# Designing a nanobody against ribosomal protein mL53

The target is mL53, a protein of the large ribosomal subunit from Wallemia, or possibly one domain of it. Its binding site spans helix, strand and loop.

Target sequence: MSIFSYVTNLKLLFNPFHSSSKLCRNVLSLVPPSASTQVNVNITKRDVNSQMVLEYKNGQKLDLEVTDNLDYHSLMRQISKTPNELKLKESI

Starting nanobody: EVQLVESGGRLVRTGGSLRLSCAASGFTFRNYWVGWFRQAPGKEREVVAAILGSFNITWHADFVKGRFTISRDNAKNTVYLQMNSLKPEDTAVYYCAAIGSSADSPDEIYWGQGTQVTVSS

Co-folded model of the target and the binder:
Amino acid sequence: MSIFSYVTNLKLLFNPFHSSSKLCRNVLSLVPPSASTQVNVNITKRDVNSQMVLEYKNGQKLDLEVTDNLDYHSLMRQISKTPNELKLKESI
Amino acid sequence: EVQLVESGGRLVRTGGSLRLSCAASGFTFRNYWVGWFRQAPGKEREVVAAILGSFNITWHADFVKGRFTISRDNAKNTVYLQMNSLKPEDTAVYYCAAIGSSADSPDEIYWGQGTQVTVSS
Repeated sequence: MSIFSYVTNLKLLFNPFHSSSKLCRNVLSLVPPSASTQVNVNITKRDVNSQMVLEYKNGQKLDLEVTDNLDYHSLMRQISKTPNELKLKESI
Repeated sequence: EVQLVESGGRLVRTGGSLRLSCAASGFTFRNYWVGWFRQAPGKEREVVAAILGSFNITWHADFVKGRFTISRDNAKNTVYLQMNSLKPEDTAVYYCAAIGSSADSPDEIYWGQGTQVTVSS
């Protein structure tokens, strides 16, 4: 089950035409085409870190700065925290 | 190999309209970010508009919003830029660019050769 089944909105501020955007491109590629998740992108032309905002089904919001120091596993751990908690609640 | 060929650039009068085309080969359009950039003499290349086929996501820079529209034709594997209400400051070489939208895609930007747009007073 994709964590994006618990995500209502994914908002990205990044430059997809820059090598630094690989994490954002990777996360976006994980969203199933059939998901109900709203995806919004705003493209920055500047040499700034990317921003990623996730809104979850329980109303929680995660606002992340995607820096060169952030790796894929750390990013996935952060964005998965709320979905994992929600999934556990459904199992009880 | 990804190849991009722009066409449609020409001289137009202020207030005129123009449609640019970017024909692509070597990729499935659905799996790539495709963007239009422009570069005026002595200026840095700047992104004008972009489209991601897999989500039908489009984006337009504020300086062209309401005037330019990016679109695609999957059957022709072509991305368009409809340019309306043209101004002299829109004069530039317009470039098409593409980059893969997934982790498995090459982490490389492919560029076309450019097409000249000139807007006269």

The site includes loop residues P16 and F17, a helical face bearing R25, N26 and L28, and a strand bearing V41, N42 and I43. Numbering is sequential along each chain and follows no antibody scheme. Every structure and outcome here is a computational prediction, with no assay behind it.

1. What happens when the starting nanobody takes V34L, I99L and G100F? In CDR1, V34 grazes target F17. In CDR3, I99 rests against target F17 and R25, and the G100 backbone hydrogen-bonds to R25. The calculation strongly disfavors this mutant. It finds no reliable binding arrangement, so there are no new contacts to read. A phenyl ring may crowd the backbone's approach to R25, but the three substitutions cannot be separated.

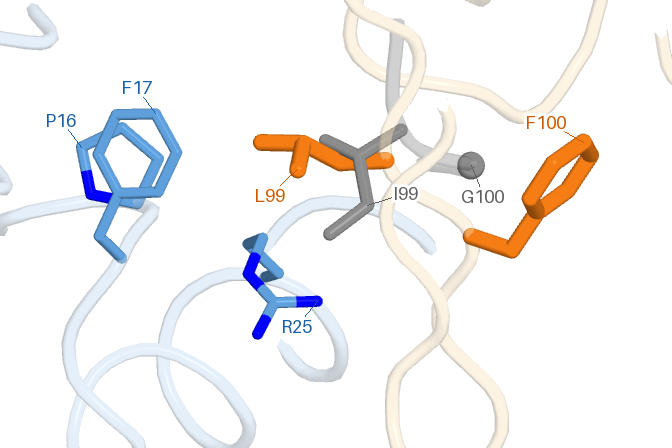
I99L and G100F near target P16, F17 and R25, with old side chains gray, new ones orange and target residues blue. Here and below, any dashes link polar atoms that lie close in one sampled model; the text counts only contacts that most of the models share.

2. How about W33M, D107Q and I109T? W33 lies against target F14, P16, F17, R25, L28 and V41, D107 forms a salt bridge with R25, and I109 meets F17. This mutant is also heavily disfavored and cannot be placed with confidence. Giving up a broad ring, a charge pair and some hydrophobic surface together probably leaves too little to anchor it.

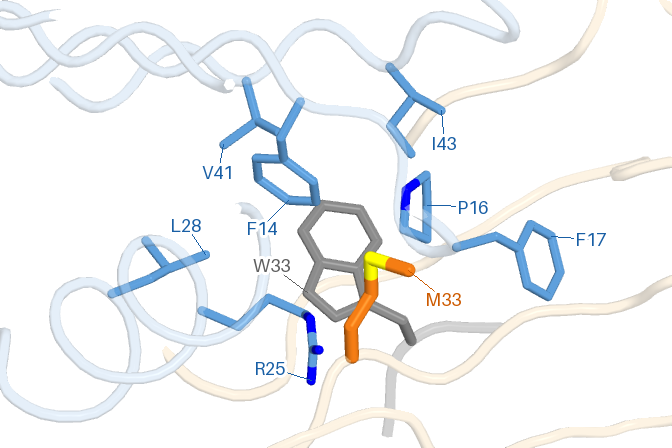
W33M among target F14, P16, F17, R25, L28 and V41.

3. What if W33M comes with V34I and A103W instead? W33 and V34 begin as before, and the A103 backbone hydrogen-bonds to target N26. The mutant is disfavored, so the starting design remains the current lead. The nanobody shifts, with M33 reaching only target F14, P16 and R25, while W103 lies against N26 and Y72 and makes a backbone bond to K22. Binder A50 and I99 both lose target F17. Methionine probably cannot fill the space that tryptophan does.

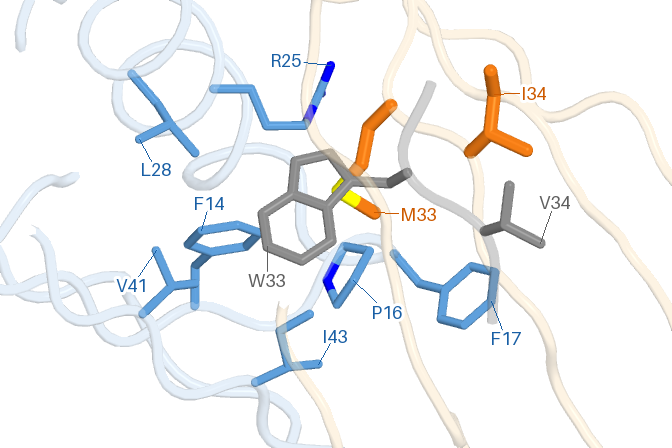
W33M and V34I near target F14, P16, F17 and R25.

4. What do F55R and S101A do? In CDR2, F55 leans on target L28 and V31, while in CDR3, S101 brushes R25 and S29. The calculation favors the pair, and this mutant becomes the current lead. R55 still touches target V31 and adds a hydrogen bond to its backbone, while A101 stays peripheral. Arginine plausibly suits this spot because its stem offers nonpolar contact and its tip can donate to a loop carbonyl.

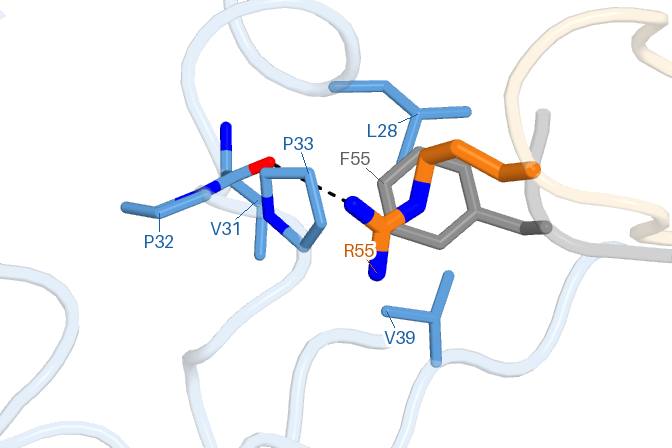
F55R beside target L28, V31, P32 and P33.

5. Do G100A and P106D make a difference? G100 bonds to target R25 through its backbone, and P106 has no lasting contact. The mutant is favored, and both substitutions carry forward. A100 keeps the backbone bond and D106 lightly meets R25. Nearby, binder S102 gains a hydrogen bond to target N26, A97 reaches F17, and A103 reaches K22. Alanine may steady the loop, and aspartate may complement the basic helix face.

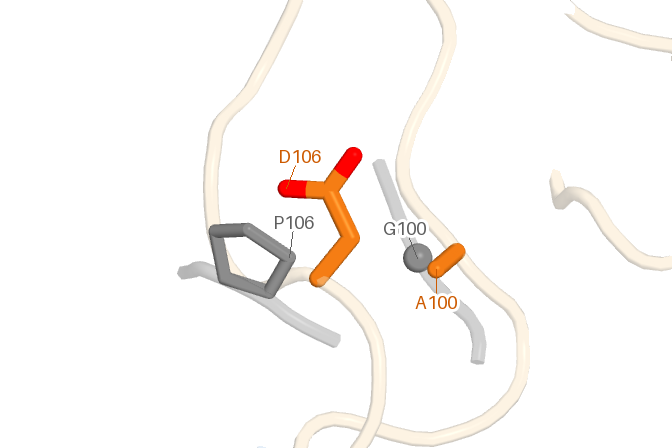
G100A and P106D, with no target residue near enough to draw.

6. How do A97F and A103N fare? A97 touches target F17, while A103 sits against K22 and bonds through its backbone to N26. They are disfavored by a wide margin. N103 adds a hydrogen bond to N26, but F97 only skims P16, and binder W33 and A50 both lose F17. The larger ring may disturb the fit around F17, at a cost the extra bond cannot repay.

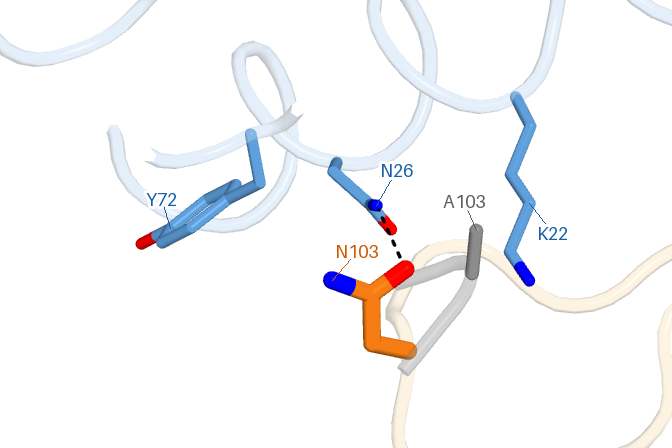
A103N near target K22, N26 and Y72, with the old binder laid onto the new pose.

7. What follows from R55G and A101S? R55 touches target V31 and bonds to its backbone, and A101 brushes R25, N26 and S29. The calculation disfavors this mutant. G55 has no lasting contact, whereas S101 touches the helix much as alanine does. The missing arginine is the likelier cause, although binder S102 also loses its bond to target N26.

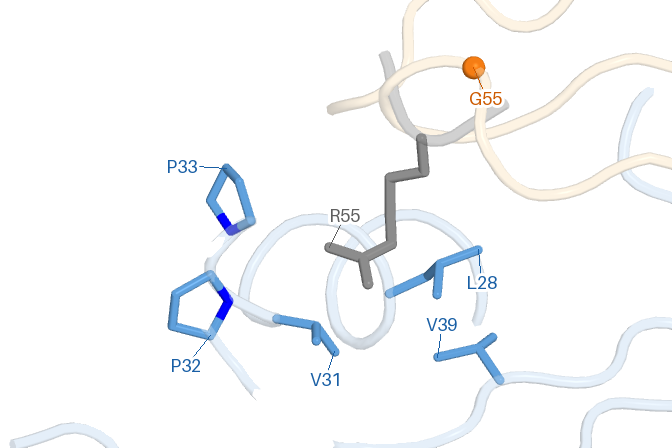
R55G beside target L28, V31, P32 and P33.

8. Where do T58I, S102V and I109L take us? T58 has no steady partner, S102 hydrogen-bonds to target N26, and I109 rests on F17. This mutant is favored and takes over as the current lead. L109 keeps F17, I58 stays off the target, and V102 trades its hydrogen bond for glancing contacts. Binder W59 regains a bond to target N42 seen in the starting design, but several nonpolar contacts disappear. The contacts do not clearly explain the gain.

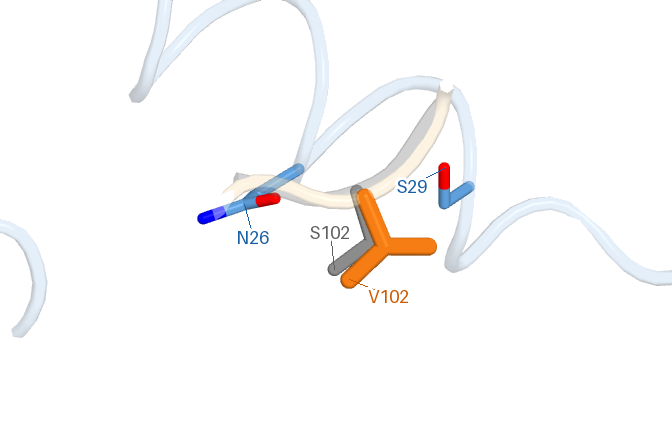
S102V beside target N26 and S29.

9. What should we expect of L52I, R55Y and W59Q, all in CDR2? L52 grazes target L28, R55 engages L28 and V31, and W59 lies along N42 and I43, hydrogen-bonding to N42. The result is strongly disfavored. Neither I52 nor Y55 holds a contact, and Q59 keeps only I43. The nanobody probably suffers from loosening its hold on the V31 loop and the strand at once.

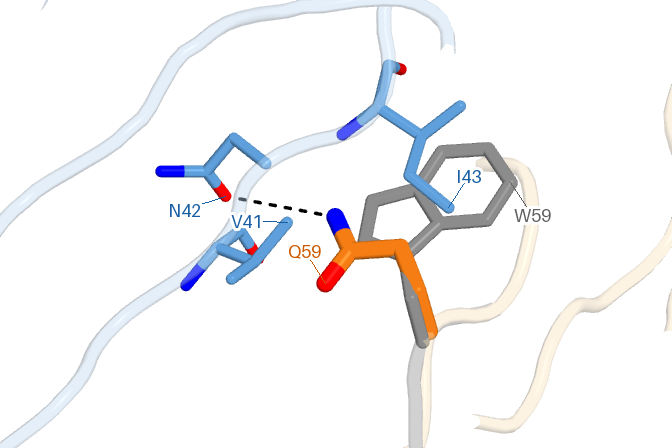
W59Q against target V41, N42 and I43.

10. And W33Y with W59P? In the current lead, W33 touches target F14, P16, F17, R25 and V41, and W59 covers N42 and I43. The calculation disfavors the pair heavily. Y33 loses F14 and V41, and P59 retains only I43. Tyrosine seems too small to span the patch, while proline has no hydrogen-bond donor and may distort the binder's backbone.

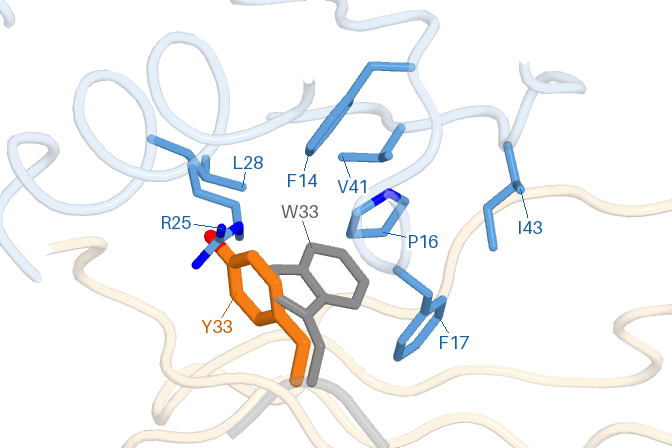
W33Y among target F14, P16, F17, R25 and V41.

11. What comes of I99V and V102T? I99 rests against target F17 and R25, and V102 skims R25, N26 and S29. The mutant is neither favored nor disfavored, and the current lead stays. V99 keeps the same partners, and T102 touches and hydrogen-bonds to S29. That bond may merely replace one made with water.

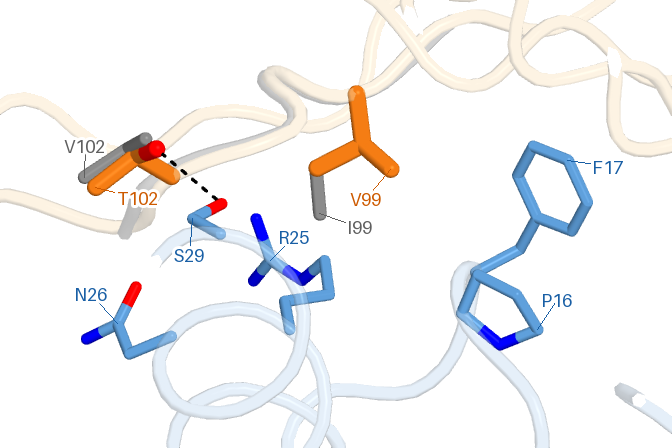
I99V and V102T near target F17, R25, N26 and S29.

12. How does the design respond to F29I and I99T? Binder F29 has no lasting contact, while I99 meets target F17 and R25. The calculation is about indifferent, and neither substitution is kept. I29 stays off the target, and T99 gives up F17 but still touches R25 and now hydrogen-bonds to it. Loss and gain may roughly cancel.

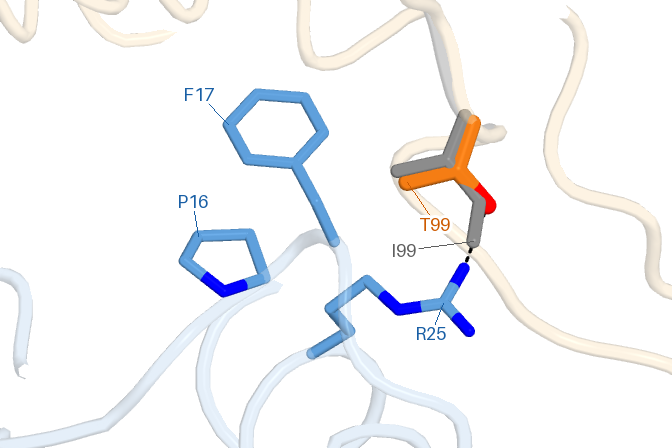
I99T near target P16, F17 and R25.

13. What about G53A, N56G and S105P? None of the old residues touches the target steadily. The mutant comes out about level, leaving the current lead in place. The new residues make no steady contact either, though the backbone bond from binder A101 to target S29 is lost. These loop positions probably tolerate the changes because they lie outside the interface.

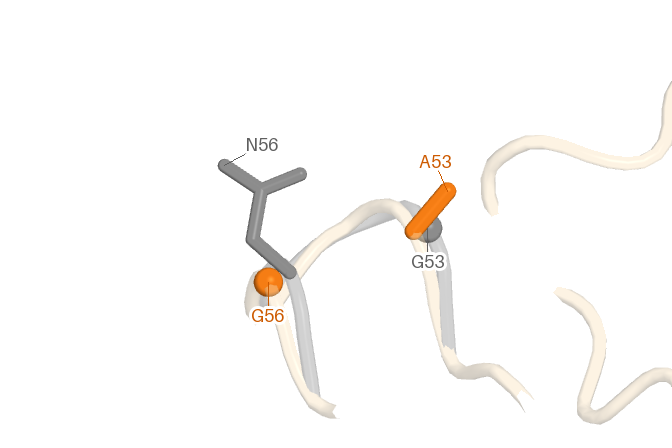
G53A and N56G, with no target residue near enough to draw.

14. What is the effect of R55I, W59L and L109V? R55 bonds to the backbone of target V31, W59 bonds to N42, and L109 touches F17. The combination is disfavored. I55 meets L28, L59 meets V41 and I43, and V109 keeps F17, but both hydrogen bonds are gone. Purely nonpolar side chains seem to do only part of the job at 55 and 59.

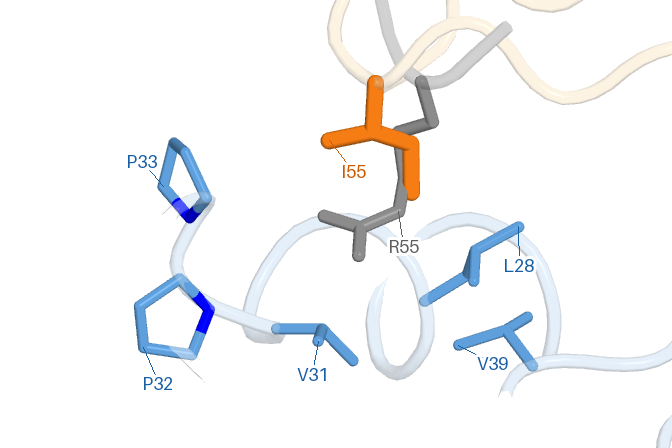
R55I beside target L28, V31, P32 and P33.

15. How do W59Y and L109W compare with the current lead? W59 lies on target N42 and I43 and bonds to N42, and L109 sits against F17. The calculation disfavors them. Y59 keeps both neighbors without the hydrogen bond, while W109 spreads over target F17, H18 and S19 and bonds to the F17 backbone. Either the loss at N42 outweighs these additions, or the bulk at 109 has a cost the contacts do not show.

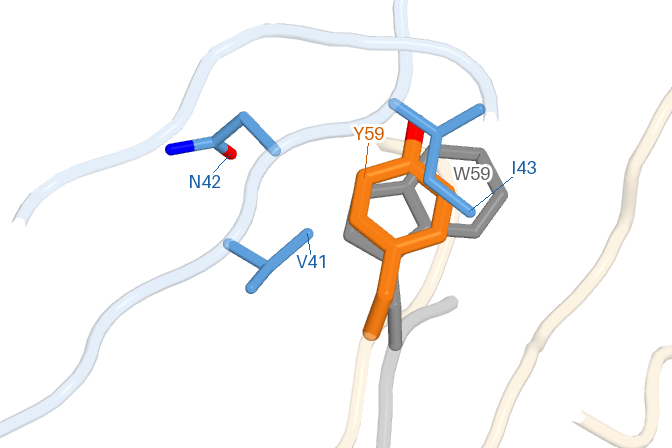
W59Y against target V41, N42 and I43.

16. What do A50I and R55F bring? A50 touches target F17, and R55 lies against L28 and V31 while bonding to the V31 backbone. This mutant is disfavored. F55 keeps both neighbors but cannot make the bond. I50 reaches target P16, F17 and I43, and binder W59 loses N42, perhaps nudged aside by the larger residue. Either substitution could be responsible.

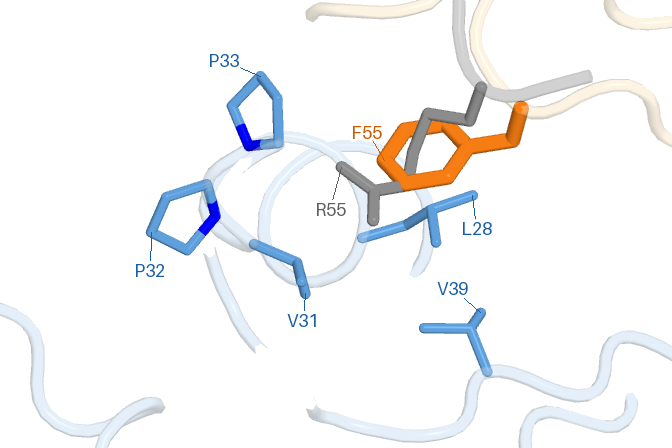
R55F beside target L28, V31, P32 and P33.

The best design overall is mutant 8, which carries F55R, T58I, G100A, S101A, S102V, P106D and I109L. The calculation favors it strongly over the start and models its interface with confidence.

Final nanobody: EVQLVESGGRLVRTGGSLRLSCAASGFTFRNYWVGWFRQAPGKEREVVAAILGSRNIIWHADFVKGRFTISRDNAKNTVYLQMNSLKPEDTAVYYCAAIAAVADSDDELYWGQGTQVTVSS

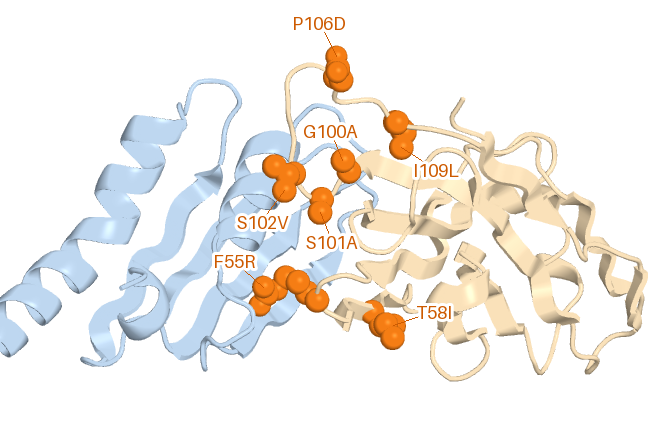
The whole final complex, with the target pale blue, the binder pale orange and side chains that differ from the start as orange spheres.

What, then, does this target want from a binder? Substitutions always come in groups here, so each preference is an inference. The predictions favor tryptophan at binder position 33, spanning target F14, P16, F17, R25 and V41, with binder F37, A50, I99 and L109 gathered around target F17. They also favor side chains that combine nonpolar contact with a hydrogen-bond donor: arginine at 55 for the target's V31 loop, and tryptophan at 59 for its strand at N42 and I43.

Along the target helix, the predictions favor small residues at binder 100, 101 and 103, whose backbones bond to R25, S29 and N26, and an acidic residue at 107 to pair with R25. Position 99 appears to accept the beta-branched valine and threonine, and 102 accepts threonine. Every mutant that replaces W33, R55 or W59, or puts a large ring at 97, 100, 103 or 109, is disfavored, so the predictions argue against those changes even when they add contacts.